Engineer: The target is a MarR family winged helix-turn-helix transcriptional regulator from Pseudomonadota.

Target sequence: MASRKLSAIYDAALAPAGLTLAQYALMRAVKSNQPVSLTDLGRELELERSTVGRNVKVLERLGALALTRGSEDQREAVVMLTESGTTMLEAALPLWQGCQATIRNQLGTGLDETIQALMNVV

Starting minibinder sequence: SPREEEFLEIFEEIFEIIDDLKDFVDDEEDKQILRVLREEVRDWRKAVKDGDSGKIDSEQLKELVINLLAFAPGDPELAQKILNILRRVLAFLQ

Co-folded model of the target and the binder:
Amino acid sequence: MASRKLSAIYDAALAPAGLTLAQYALMRAVKSNQPVSLTDLGRELELERSTVGRNVKVLERLGALALTRGSEDQREAVVMLTESGTTMLEAALPLWQGCQATIRNQLGTGLDETIQALMNVV
Amino acid sequence: SPREEEFLEIFEEIFEIIDDLKDFVDDEEDKQILRVLREEVRDWRKAVKDGDSGKIDSEQLKELVINLLAFAPGDPELAQKILNILRRVLAFLQ
């Protein structure tokens, strides 16, 4: 197997949507958990809160996420997708799903032949 | 239903393999791929539990399982587990 990182493949595939892999993963987690605090988002993504905060700020500047301060009972700001962010995520989904052929090319000939044999037993 | 129960069993096997792969993979960006794949399976499990198993795209399920092989280079036991799940998926989706 070549030393190519799989993440580079996904980054290239997502570029037409204007997103890196890390940005796509963060937006998926926000979609699934919104309204979500930076602390909880860090727990979900298994990332440091400071790293999540920086990534959220980038996406906020792109118009993809909004930070909102809660009511007077809310101690930490929460993150939600904007309408633009939802549209970006929807455009990214088929690009994410379309990585299959590229990923299979990384598997090497033996595994690809085995997969083909399994796929042809219908 | 038997069909829904089979989906749920397949998803549990996929969760276990993804969790094993996350411990095996060194690259944090590659682990994020596994987290997104796990989230897709979680969404499918929710659809099955909600009675919406028709929402599951059979091609996407097959492709997800195939993608997991990319994370197990040089580990024939993990690769064989993934191929066994793929075989089960293909038989189930006939």

Analyst: All structures and outcomes here are a model's predictions, plausible but unverified by measurement.

Engineer: In binder helix 2, V36 rests against target A25 and W96, while E39 touches target R28, hydrogen-bonds to S32 and lies near the like-charged E44. Are V36A and E39A predicted to improve binding?

Analyst: No, they make predicted binding far worse. The design has no reliable bound position. Alanine may leave the hydrophobic patch at target W96 underfilled, though the two substitutions can't be separated.

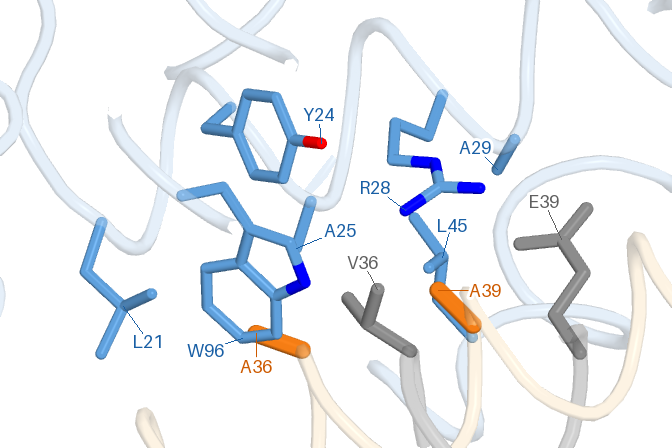
V36A and E39A near target A25, R28 and W96, with old side chains gray, new ones orange and target residues blue. Here and below, any dashes link polar atoms that lie close in one sampled model; a bond that most other predictions lack is treated as absent in the text.

Engineer: Binder D30 touches target L6 and hydrogen-bonds to the S7 backbone, and binder R42 forms a salt bridge with target E44. Say we engineer in D30P and R42M. Predicted gain, loss, or no real change?

Analyst: A large loss, with no convincing modelled complex. Proline may distort the early part of helix 2, but the charge pair disappears at the same time.

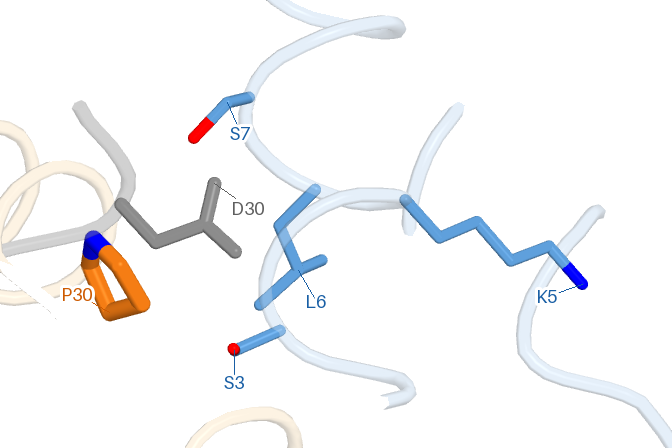
D30P beside target K5, L6 and S7.

Engineer: Binder K22, in helix 1, pairs with target E46. In helix 3, Q60 hydrogen-bonds to target Q97 and E63 touches target Q100. Summarise the expected consequence of K22N, Q60K and E63Y.

Analyst: Greatly reduced predicted binding. The binder's placement becomes uncertain, so there are no new contacts to show which substitution does the damage.

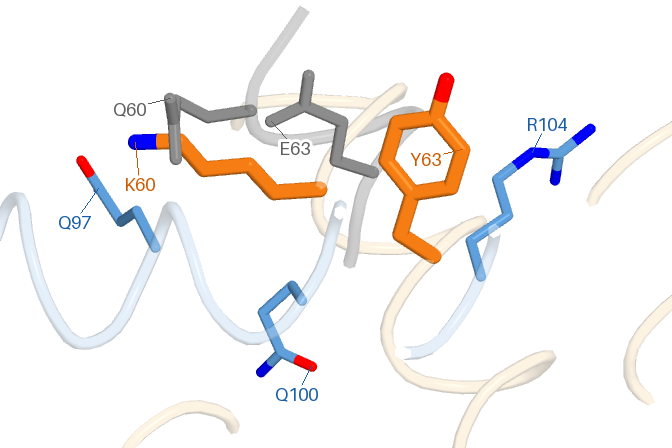
E63Y and Q60K near target Q97, Q100 and R104.

Engineer: Binder E29 pairs with target K5 and hydrogen-bonds to S7. Binder E40 pairs with target R28 and hydrogen-bonds to W96. In helix 4, L90 meets target L118 and M119. Good or bad for predicted binding: E29D, E40L and L90V?

Analyst: Very bad, and no dependable arrangement emerges. The shorter side chains at binder positions 29 and 90 might fail to reach their partners, but no substitution is isolated.

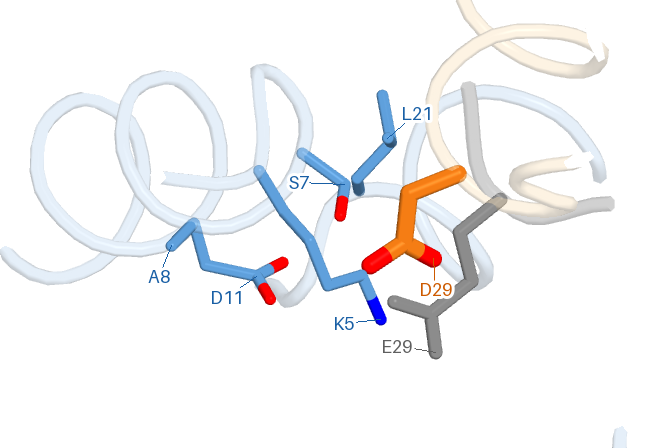
E29D laid onto the earlier design's pose, near target K5, S7 and D11.

Engineer: A70, in binder helix 3, sits against target L6. Predict the consequence of A70S for target engagement.

Analyst: Probably weaker engagement. Serine still touches target L6, but binder D30 loses its hydrogen bond, and binder E39 and E40 lose contacts with target R28. A hydroxyl may be poorly suited to this greasy spot.

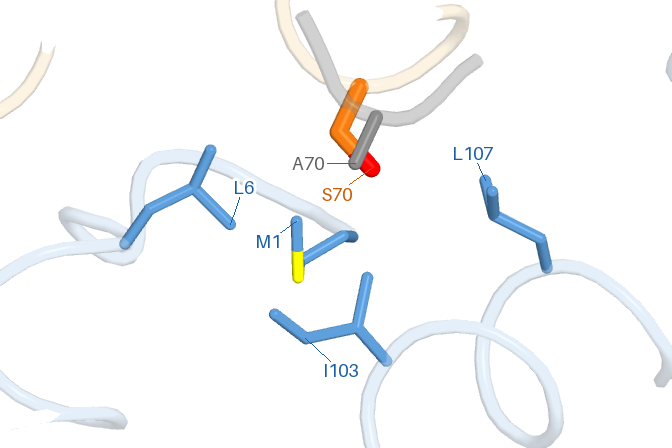
A70S among target L6, I103 and L107.

Engineer: Binder N67 hydrogen-bonds to target Q100 and touches I103, while binder L86, in helix 4, leans on target L118. Do N67A and L86A give the target a stronger predicted partner than the reference, our best design so far?

Analyst: No, a far weaker one, lacking a trustworthy modelled fit. Trimming both side chains may remove too much packing from helices 3 and 4. The starting design remains the reference.

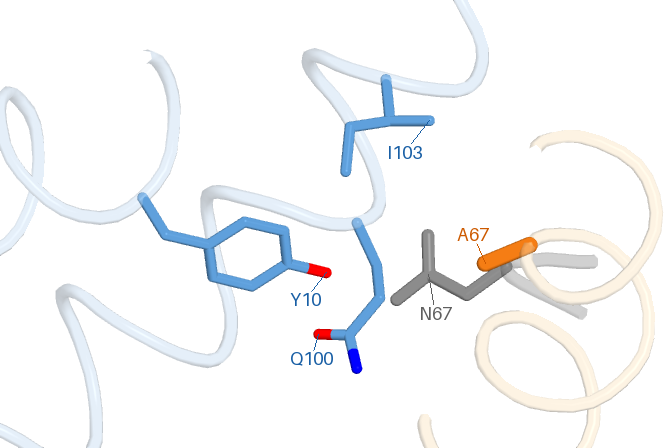
N67A near target Y10, Q100 and I103.

Engineer: Binder K22 pairs with target E46, binder I66 contacts target R104 and I115, and the binder's terminal Q94 touches target V122. Do K22N, I66Y and Q94F improve predicted binding?

Analyst: No, they make it worse. Binder Y66 keeps the old partners, adds target L107 and hydrogen-bonds to target D112. However, binder N22 only grazes target E46, and binder F94 finds no lasting contact. The lost salt bridges, including binder E40's with target R28, may outweigh what tyrosine adds.

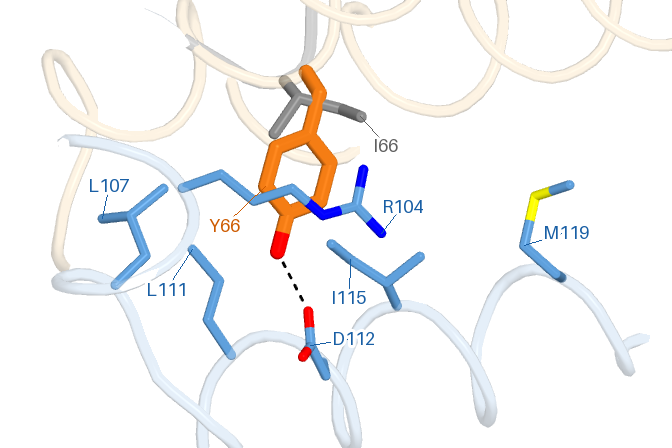
I66Y among target R104, L107, D112 and I115.

Engineer: R35, in binder helix 2, lies against target L45 and E46, hydrogen-bonding to the former's backbone and forming a salt bridge with the latter. Say we introduce R35F. Gain, loss, or no real change?

Analyst: A large predicted gain, and this design becomes the reference. F35 settles against target A29 and L45, and neighbouring binder V36 picks up target Y24. These nonpolar surfaces probably suit an aromatic ring better than a charged group that is costly to shield from water.

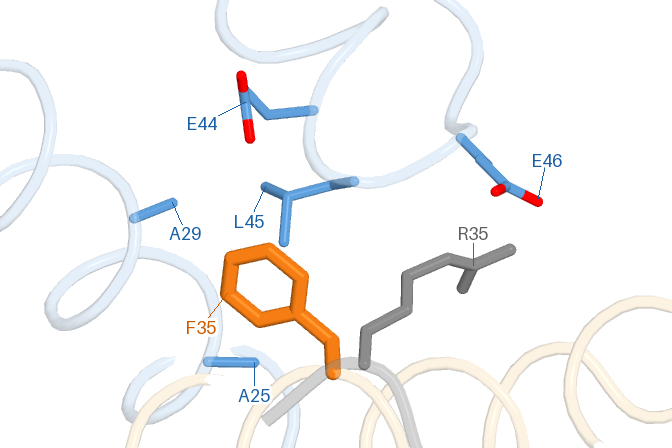
R35F beside target A29, L45 and E46.

Engineer: In this reference, binder E40 hydrogen-bonds to target W96 and Q97. Summarise the binding consequence of E40F.

Analyst: Essentially unaltered predicted binding. The ring contacts target R28, L93 and W96, while binder E39 and N67 lose hydrogen bonds involving backbone atoms. Added packing may simply offset lost polar contacts. The reference keeps E40.

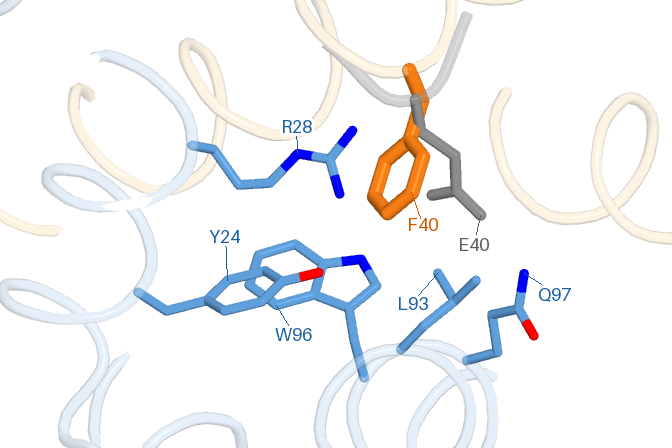
E40F near target R28, L93 and W96.

Engineer: Binder E28 just brushes target E46 and L47, binder E39 hydrogen-bonds with target R28 and S32, and binder L69 touches target L107. Good or bad for modelled binding: E28Y, E39H and L69F?

Analyst: Neither, so the reference stands. Binder Y28 reaches target L47 and hydrogen-bonds to the L45 backbone. Binder H39 trades the old hydrogen bonds for contact with target A29, and binder F69 has no stable partner. The gains and losses plausibly cancel.

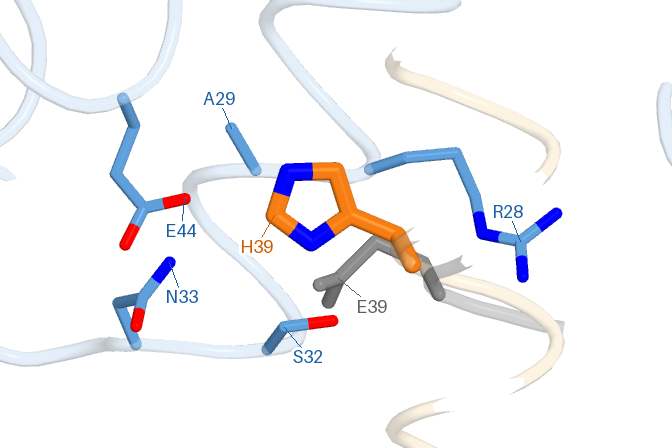
E39H near target R28, A29 and S32.

Engineer: Binder Q60 touches and hydrogen-bonds to target Q97. Predict what Q60N does to engagement.

Analyst: Probably no change. Asparagine preserves both interactions, which suggests that a shorter amide reaches well enough. The substitution isn't carried forward.

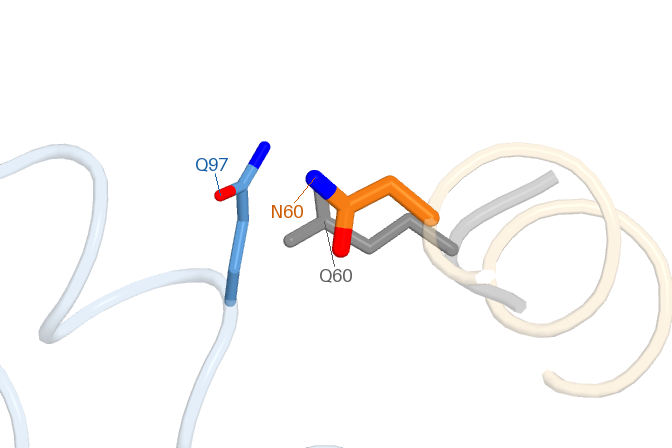
Q60N beside target Q97.

Engineer: Binder E63 now forms a salt bridge with target R104. Binder N67 hydrogen-bonds to target Q100 and the R104 backbone, and touches I103. Would E63N with N67A make a stronger partner than the reference?

Analyst: Yes, a stronger predicted partner, and the new reference. Both new side chains rest on target Q100, as does binder L37, and binder D43 gains a salt bridge with target K31. Smaller residues may let helix 3 seat better, though neither earns the credit alone. The earlier loss with N67A may therefore reflect L86A or the different background.

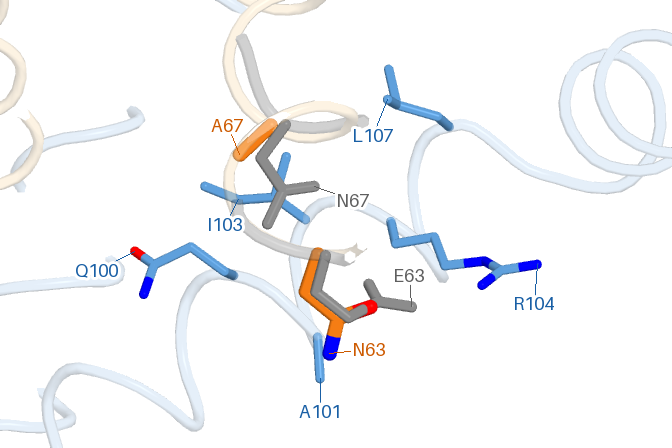
N67A and E63N near target Q100, I103 and R104.

Engineer: Binder R42 now only skims target S32 and N33. Does R42H improve predicted binding?

Analyst: No, it's roughly neutral, and R42 stays. Histidine makes no persistent contact with the target, so this position probably contributes little in the current reference.

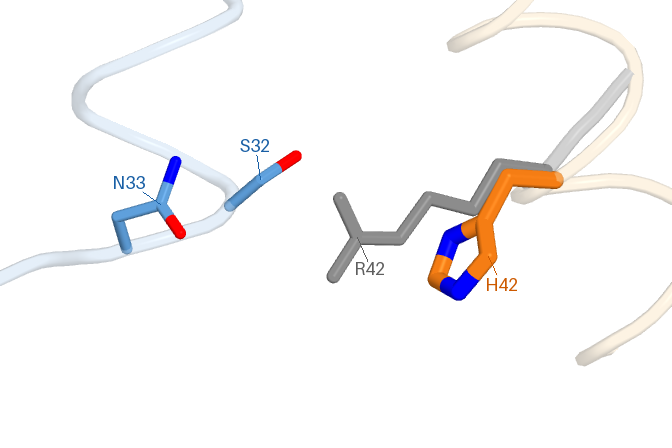
R42H near target S32 and N33.

Engineer: Binder Q60 still touches target Q97, now without a hydrogen bond. Say we build in Q60S. Gain, loss, or no real change?

Analyst: No real change is predicted, and Q60 stays. Serine touches and hydrogen-bonds to target Q97, and binder F35 adds contact with target E44. As with asparagine, the length of the polar side chain seems to matter little.

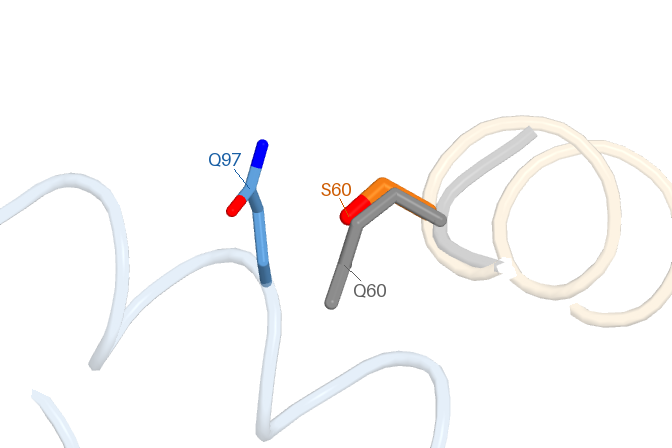
Q60S beside target Q97.

Engineer: Binder Q32 lies against target L21 and A22, and binder V36 against target Y24, A25 and W96. Binder E40 hydrogen-bonds to target W96 and Q97. Summarise the consequence of Q32M, V36K and E40D.

Analyst: Sharply reduced predicted binding, with no credible placement on the target. Lysine would push a charge into a hydrophobic patch, making V36K the natural suspect. That fits the loss in the design containing V36A, although neither design changes that position alone.

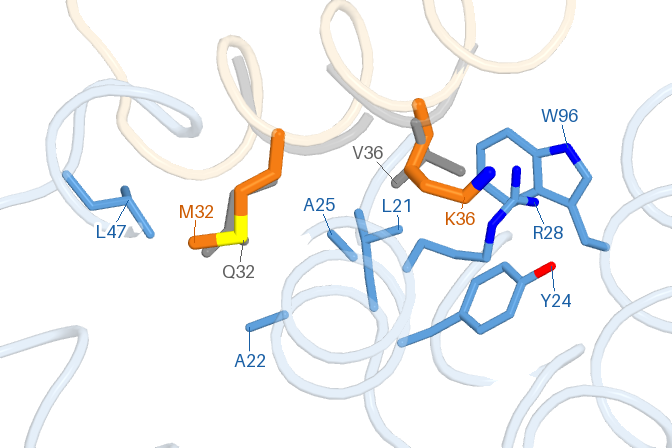
V36K and Q32M among target L21, A22, Y24, A25 and W96.

Engineer: Binder E28 has no regular target contact, binder L37 touches target W96 and Q100, and binder E40 hydrogen-bonds to target W96 and Q97. Good or bad for predicted binding: E28R, L37M and E40D?

Analyst: Good, and all three are kept. Binder D40 forms a salt bridge with target R28 and both touches and hydrogen-bonds to target W96. Binder M37 also rests on that tryptophan, while the binder's new arginine finds no steady partner. Aspartate may place its charge more favorably, but its share isn't isolated. Its presence here suggests that the preceding loss owes more to V36K or Q32M.

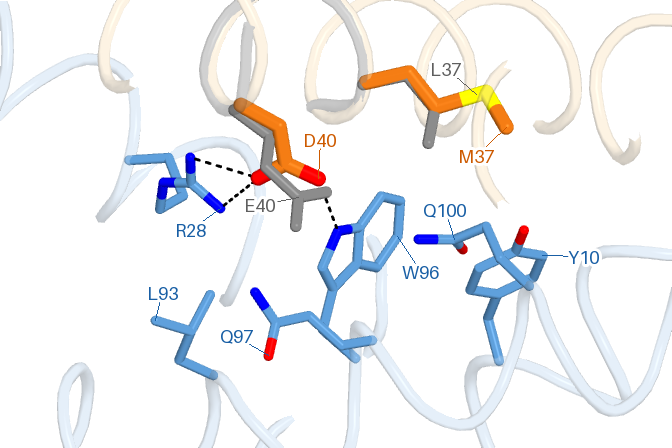
E40D and L37M near target R28, W96 and Q100.

Engineer: Which design is best overall?

Analyst: That last one, carrying E28R, R35F, L37M, E40D, E63N and N67A. It is predicted to bind far better than the start, with a confidently modelled interface.

Final sequence: SPREEEFLEIFEEIFEIIDDLKDFVDDREDKQILFVMREDVRDWRKAVKDGDSGKIDSEQLKNLVIALLAFAPGDPELAQKILNILRRVLAFLQ

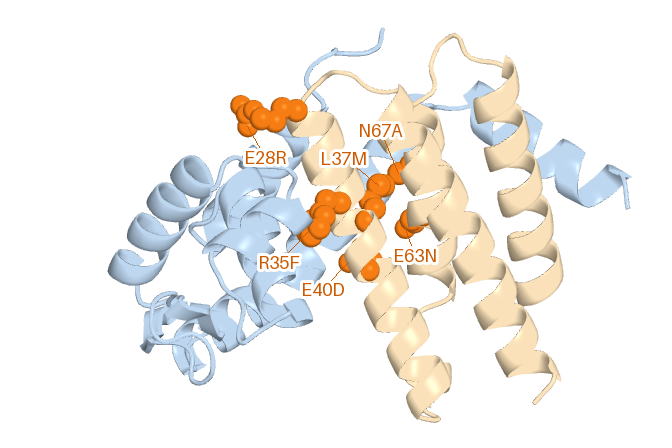
The whole final complex, with the target pale blue, the binder pale orange and side chains that differ from the start as orange spheres.

Engineer: What does this target want from a binder?

Analyst: The predictions favor a hydrophobic face on binder helix 2. The clearest evidence is for phenylalanine at 35, against target A29 and L45. Beside it, binder I33 covers target L6, Y10 and L21, and binder V36 and M37 meet target W96. Acidic residues flank that face: binder E29 and D30 pair with target K5 and R4, and binder D40 and D43 with target R28. From helix 1, binder K22 pairs with target E46.

On helix 3, the predictions favor the smaller N63 and A67 together against target Q100. Nonpolar binder I66, L86 and L90 cover target I115, L118 and M119. Binder position 60 accepts shorter polar residues, and 42 tolerates histidine.

They disfavor serine at binder position 70. Less certainly, because these come with other substitutions, they argue against shrinking or charging V36, putting proline at 30, and trimming the binder's leucines at 86 and 90.